The target is a nuclear transport factor 2 family protein.

Target sequence: MTLLPETGYVPTAEDRAGLDAWFAEYDARSARRDIEGMADMAVFPLNLVSDDAHGDGRSAQWDRDRFVATMTGVMGEGGGDISFESTRTPVFLSPSMAVVFTDSTMTAGGEERRLRYADILIRRDGVWAFQTMAQGGWGEYL

Starting minibinder sequence: MEEKKKPLVVIAYLLPGEESIKSIQVTKIDEDVLEYIKNFFEKYPYAEGVAIYVMRQDEYAMHKLVVNPANEEDKEKVLKELEDILEEPQQ

Modelled complex:
């Protein structure tokens, strides 16, 4: 066994640009509420990690149908003007695996709300995909 | 009848020297979209990897424009392309 592969990786400018482009595509699909297109950017089963209002951690694996149904319900509730300004900080664990922390400011109806979450991405045949989504407060959906 | 629907805009970009990547999603713009984009270029002339996605709310199609804000010719071409995209199709 070689055994354990080398880990920890300093991304090149090309690596960062590729991930930047991939997230830009996701954000565009999200902005137009293309939920099937968002699902195409994930692998299934998709790992979900969250907690509930009591502070208890929860996790689940969703299939594609569950992802689409849940996201349709969640995103269908917002009808007003909404904007997001997001800053994503990737930590490459290897050339094909990254943990991405997102800090986002959502503005809706003049109110600001700050969100923070993390995703684990994997890359296969040059294509990134969500493998894990981690965000607090989603326990009731799991 | 002459009411013009404002497009959805996403701007993705990098700032030199920062490890993070940036994204702005706007479903409504208080000003004209062309002026919004011009103001972005003025605020971040040093932004890298800039991609602008434009989509009208009543259309499925999405337009992707890549631009280097430090290049005046590139900005002029992109702004002209945006102007063409934002005009409603003639029926």
């Amino acid at each position: 066994m070689t055994l354990l592969p080398e880990t920890g990786y300093v991304p090149t400018a090309e690596d960062r640009a590729g991930l930047d482009a991939w997230f830009a595509e996701y954000d565009a699909r999200s902005a137009r509420r293309d939920i099937e297109g968002m699902a195409d950017m994930a692998v299934f089963p998709l790992n979900l990690v969250s907690d509930d209002a009591h502070g208890d951690g929860r996790s689940a694996q969703w299939d594609r149908d569950r992802f689409v149904a849940t996201m349709t319900g969640v995103m269908g509730e917002g009808g007003g003007d909404i904007s997001f300004e997001s800053t994503r900080t990737p930590v490459f664990l290897s050339p094909s695996m990254a943990v991405v922390f997102t800090d986002s400011t959502m503005t809706a109806g003049g109110e600001e709300r700050r969100l923070r979450y993390a995703d684990i991405l994997i890359r296969r045949d040059g294509v990134w995909a969500f493998q894990t989504m981690a965000q607090g407060g989603w326990g009731e959906y799991l | 009848m002459e009411e013009k629907k404002k497009p959805l805009v996403v701007i993705a970009y990098l700032l030199p020297g920062e490890e993070s990547i940036k994204s702005i999603q706007v479903t409504k713009i208080d000003e004209d979209v062309l002026e919004y984009i011009k103001n972005f270029f003025e605020k971040y002339p040093y932004a890298e990897g800039v991609a602008i996605y434009v989509m009208r709310q009543d259309e499925y199609a999405m337009h992707k424009l890549v631009v280097n804000p430090a290049n005046e010719e590139d900005k002029e071409k992109v702004l002209k392309e945006l102007e063409d995209i934002l005009e409603e199709p003639q029926q």

Every structure and binding effect described here is a computer prediction rather than a measurement.

## Round 1: Y53M

Y53M, a swap in the binder's third strand, is predicted to be harmful. The tyrosine rests against A24 and A28 on a target helix, where the small alanine side chains leave room for a broad ring. With methionine, the binder cannot be placed reliably, so there are no new contacts to compare. A flexible chain may cover this patch less well than a flat ring. The starting design remains the current lead.

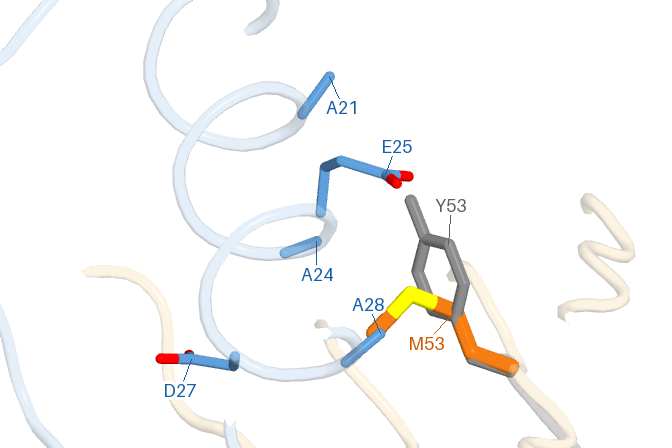
Y53M is overlaid on the earlier pose near target A24 and A28, with the old side chain gray, the new one orange and target residues blue. The close-ups each come from a single predicted structure, whose polar contacts are dashed; the text goes by what most predictions agree on, which may be fewer bonds.

## Round 2: S20H

Computed binding goes down with S20H. The serine sits in a binder loop and only grazes target R16, T87, R88 and T89, while the histidine variant has no dependable pose. A ring may be too bulky here, though such faint contacts do not establish the cause.

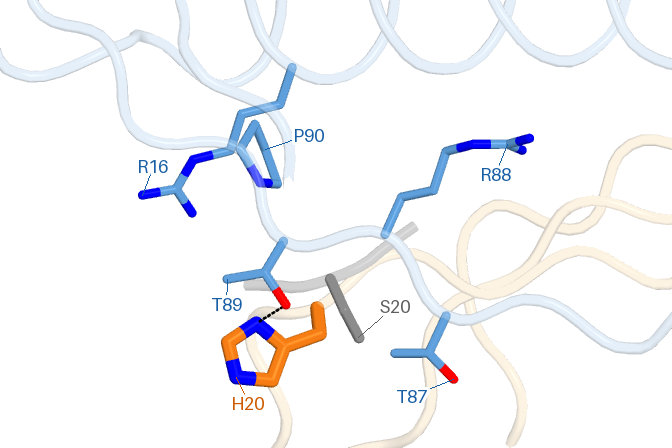
S20H is shown beside target R16 and T87 through P90.

## Round 3: S23R

S23R, in the second strand, is predicted to be harmful. The serine pairs its backbone with that of target S86, as neighboring strands do in a sheet, and also hydrogen-bonds to target D27. Arginine might seem a natural partner for an aspartate, yet no reliable complex emerges. It is probably too long for a space that suits a small hydroxyl group.

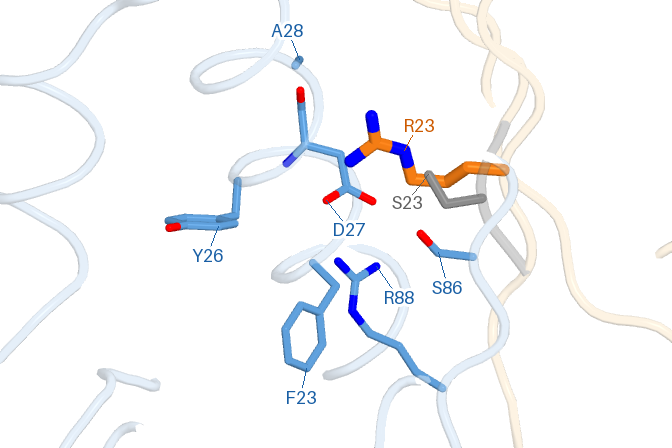
S23R is overlaid on the earlier pose among target residues including D27, S86 and R88.

## Round 4: L14R

With L14R, in the first strand, computed binding goes up. Leucine hardly reaches target R16 and D20, whereas arginine forms a salt bridge with D20. This also brings its positive charge close to target R16, but the attraction to the aspartate appears to outweigh that repulsion. The variant becomes the current lead.

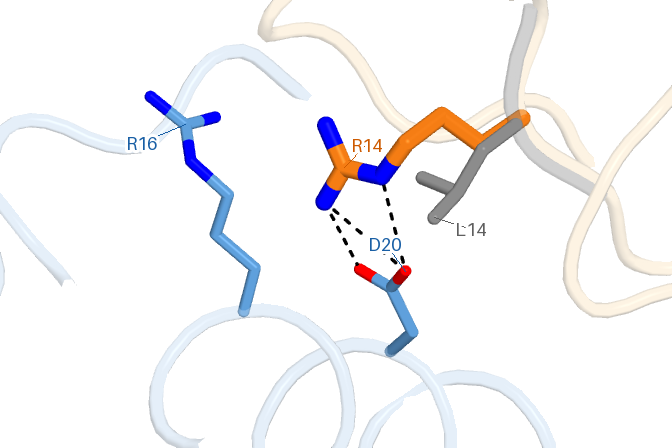
L14R is shown with target R16 and D20.

## Round 5: M55Y

Computed binding drops with M55Y, in the third strand. Both side chains lie against target R32, and binder S20 even gains a contact with target T89, so the contacts do not explain the loss. The current lead keeps its methionine.

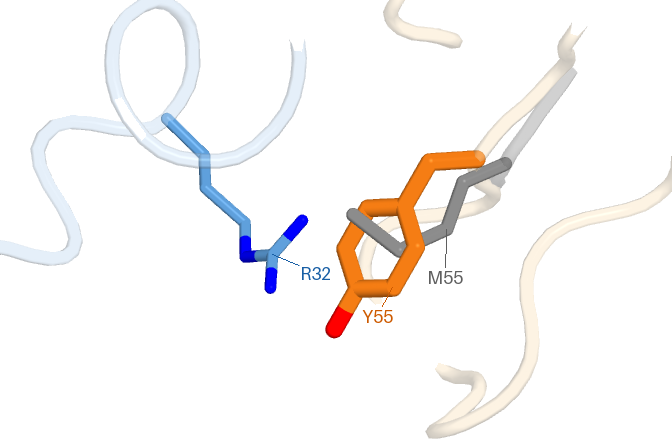
M55Y is shown beside target R32, with the old binder overlaid on the new pose.

## Round 6: E19L+V26L+T27F+Y53L

The combination E19L+V26L+T27F+Y53L is predicted to be very harmful. In the current lead, E19 brushes target R16, R88 and P90, V26 rests on target S83, and Y53 covers target A24 and A28. Binder T27 hydrogen-bonds to the backbone of target I82 through both its own backbone and its side chain.

The variant has no trustworthy pose. Phenylalanine lacks threonine's hydroxyl, which could matter, but the damage cannot be assigned to any one swap. None is kept.

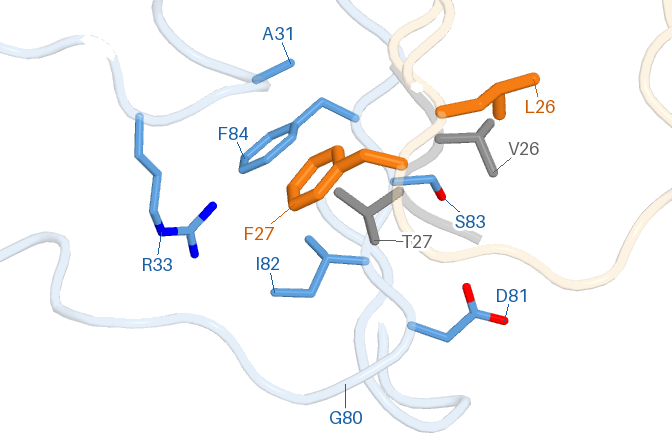
T27F and V26L are shown near target A31, R33 and G80 through F84.

## Round 7: L8K

L8K is predicted to be harmless, leaving computed binding about level. This first-strand leucine sits against target A31 and R32. Lysine instead hydrogen-bonds to the backbone of A31 and approaches the like charge of target R33, while binder V10 gains contact with target A28. The gains and costs may cancel, and L8 stays in the current lead.

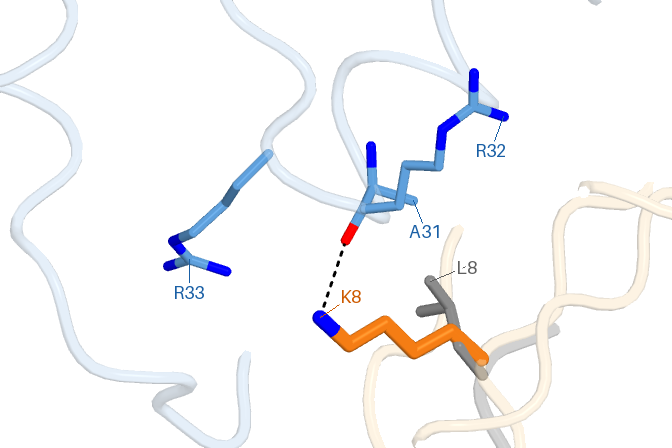
L8K is shown with target A31, R32 and R33.

## Round 8: Y53L

On its own, Y53L sends computed binding down. Leucine only skims target A24 and A28, which tyrosine covers, and a new contact between binder T27 and target A31 does not compensate. Together with round 1, this suggests that being hydrophobic is not enough here: the ring's reach and breadth seem to matter. Y53 stays.

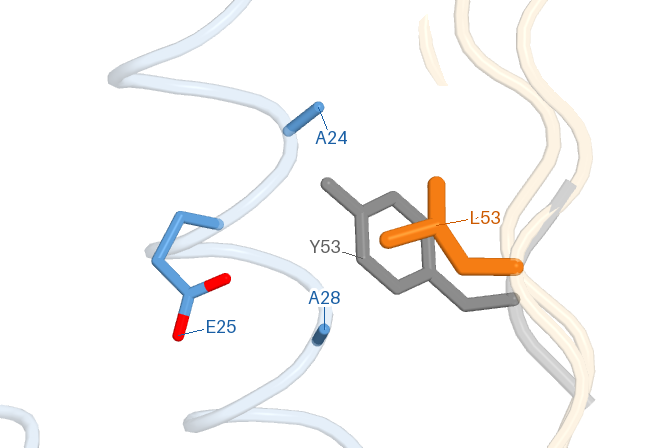
Y53L is shown facing target A24, E25 and A28.

## Round 9: K22T

The second-strand swap K22T is predicted to be harmful. Both residues hydrogen-bond to target T87, but only lysine also lies against it. Lysine has a long hydrocarbon stem beneath its charge, and losing that surface plausibly explains the decline. The current lead is unchanged.

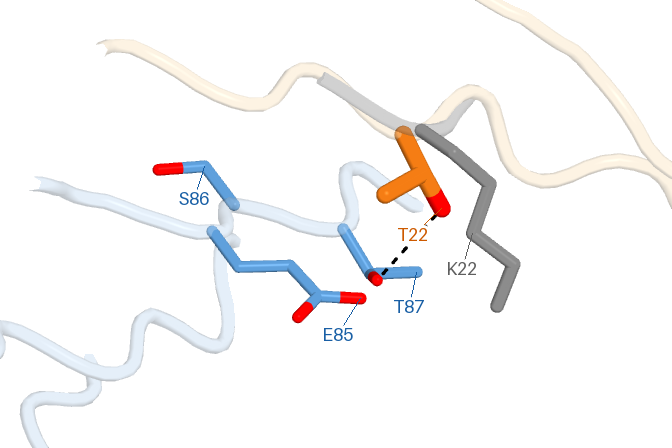
K22T is shown alongside target E85, S86 and T87.

## Round 10: R14H+I21Y+S23L+I24R

Computed binding falls steeply with R14H+I21Y+S23L+I24R. Beforehand, binder R14 and I21 both contact target D20, binder S23 hydrogen-bonds to target D27, and binder I24 rests on target E85. Afterward, the binder's placement is too uncertain to interpret. Histidine is usually uncharged, leucine has no hydroxyl, and the second strand gains considerable bulk where it pairs with the target. Any of these could contribute, and the whole set is dropped.

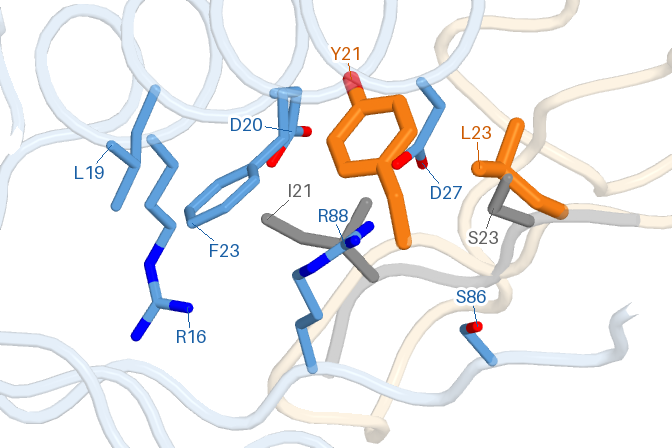
I21Y and S23L are overlaid on the earlier pose near target D20, F23, D27, S86 and R88.

## Round 11: R14V

R14V is predicted to be harmful. Short, uncharged valine makes only glancing contact with target D20, so the salt bridge disappears along with the repulsion from target R16. As in round 4, the bridge seems worth its electrostatic price, and the arginine is retained.

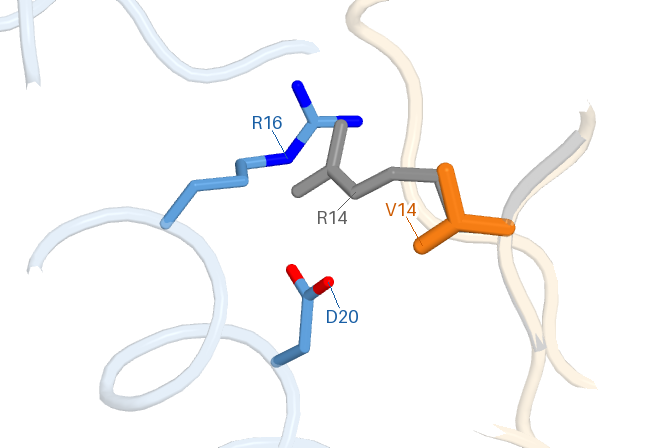
R14V is shown next to target R16 and D20.

## Round 12: I21S

Computed binding rises sharply with I21S, in the second strand. Isoleucine presses against target D20 and pairs its backbone with target R88, and serine keeps only the backbone pairing. Elsewhere, binder T27 settles against target I82 and binder Y53 gains a hydrogen bond to target E25, while binder I24 loses its contact with target E85.

One reading is that a bulky, greasy side chain sits poorly beside the charged aspartate, and a small polar one lets the whole interface seat better. A contact is not necessarily a favorable one. This variant is now the current lead.

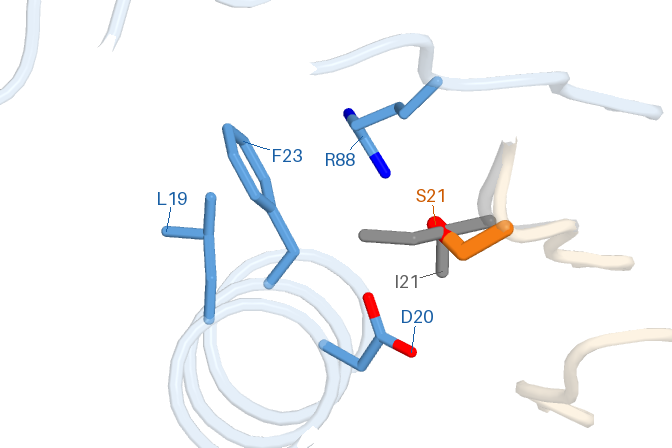
I21S is shown with target L19, D20, F23 and R88.

## Round 13: D84E

D84E is predicted to be harmless, with essentially no change. The position lies in the binder's second helix, and neither acidic residue makes lasting contact with the target. The current lead keeps D84.

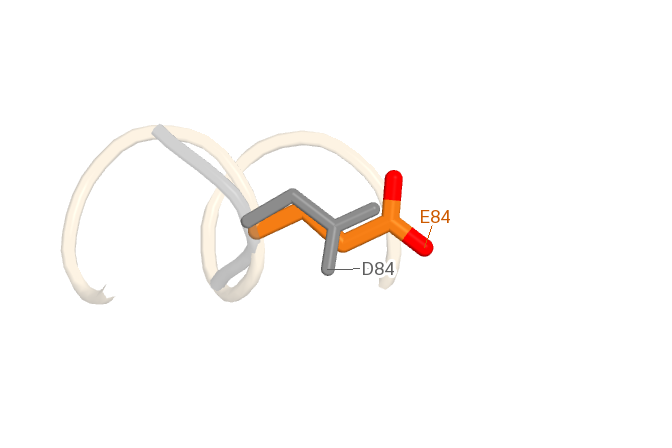
D84E is shown with no target residue near enough to draw.

## Round 14: A51I+Y60P+A61E+D84E

Together, A51I+Y60P+A61E+D84E are predicted to be helpful. In the third strand, isoleucine reaches target A21, where alanine had no stable contact. The binder's loop residue Y60 brushed target R32, but P60, E61 and E84 make no persistent contact. Binder K28 loses a hydrogen bond to the backbone of target G79.

The added hydrophobic packing at position 51 is an appealing explanation, but A51I is not tested alone, and the loop swaps could act through the binder's shape. All four are carried into the current lead.

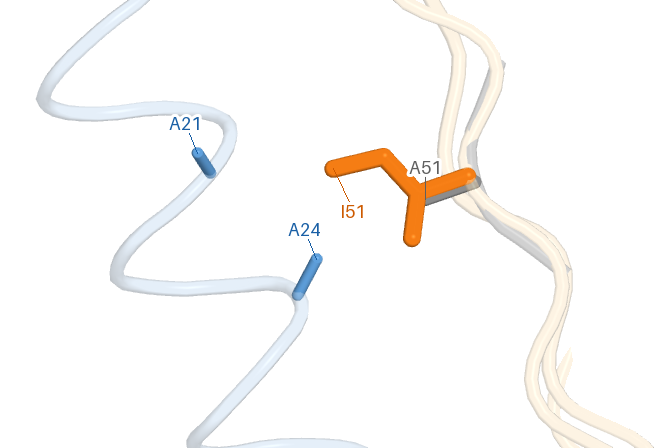
A51I is shown opposite target A21 and A24.

## Round 15: R14H+E19N+I24Y+T27K

With R14H+E19N+I24Y+T27K, computed binding goes down a long way. Histidine loses the salt bridge to target D20, and asparagine only grazes target T89, where glutamate rested. Lysine gives up threonine's hydrogen bonds to target I82 and lies against target A31, near the positive R33. Tyrosine does gain contact with target E85.

Other contacts shift too: binder S21 gains a hydrogen bond to target D20, while binder K6 loses its salt bridge to target D81. Losing polar anchors at both ends of the interface is a likely cause, though the swaps cannot be separated. None is adopted.

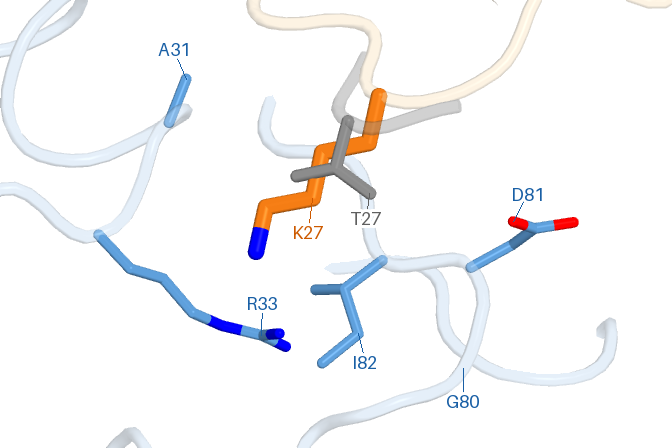
T27K is shown among target A31, R33, G80, D81 and I82.

## Round 16: S23E

S23E is predicted to be strongly harmful. Backbone pairing with target S86 survives, and glutamate forms a salt bridge with target R88. However, the hydrogen bond to target D27 gives way to close contact between negative charges. Among other shifts, binder A12 loses contact with target A24, and binder K28 replaces K6 as the salt-bridge partner of target D81.

Repulsion probably contributes, but since arginine also fares poorly here, size may matter as well as charge. S23 stays.

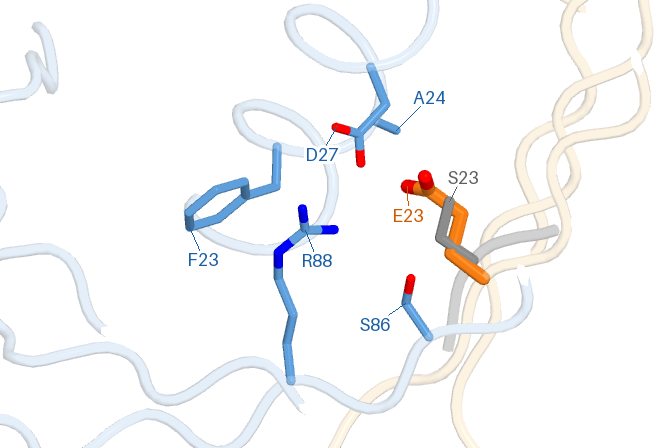
S23E is shown with target F23, A24, D27, S86 and R88.

## The final design

The best design overall comes from round 14 and carries L14R+I21S+A51I+Y60P+A61E+D84E. Its predicted binding is far better than that of the start, and its interface is modelled with confidence.

Final sequence: MEEKKKPLVVIAYRLPGEESSKSIQVTKIDEDVLEYIKNFFEKYPYAEGVIIYVMRQDEPEMHKLVVNPANEEDKEKVLKELEEILEEPQQ

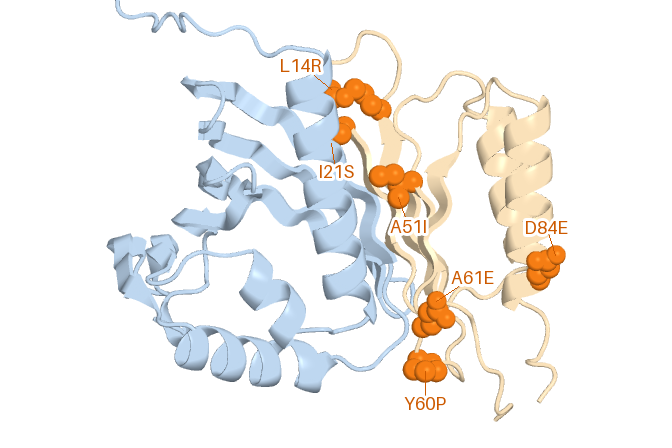
The final complex is shown with the target pale blue, the binder pale orange and side chains that differ from the start as orange spheres.

## What this target wants

The predictions favor a binder that pairs edge to edge with the target's strand, with the backbones of binder positions 21, 23, 25 and 27 meeting target R88, S86, F84 and I82. Small polar side chains suit positions 21 and 23, and binder S23 and Q25 both hydrogen-bond to target D27. Lysine at 22 is preferred to the shorter threonine. Threonine at 27 offers a hydroxyl to the target backbone, although it is only ever replaced in combinations.

Along the target helix, the predictions favor arginine at binder position 14 to reach D20, tyrosine at 53 to cover A24 and A28, and methionine over tyrosine at 55 beside R32. Isoleucine at 51 may add useful packing against target A21.

They disfavor bulk at binder positions 20 and 21, long charged side chains at 23, and swaps that surrender the salt bridge at 14 or the ring at 53.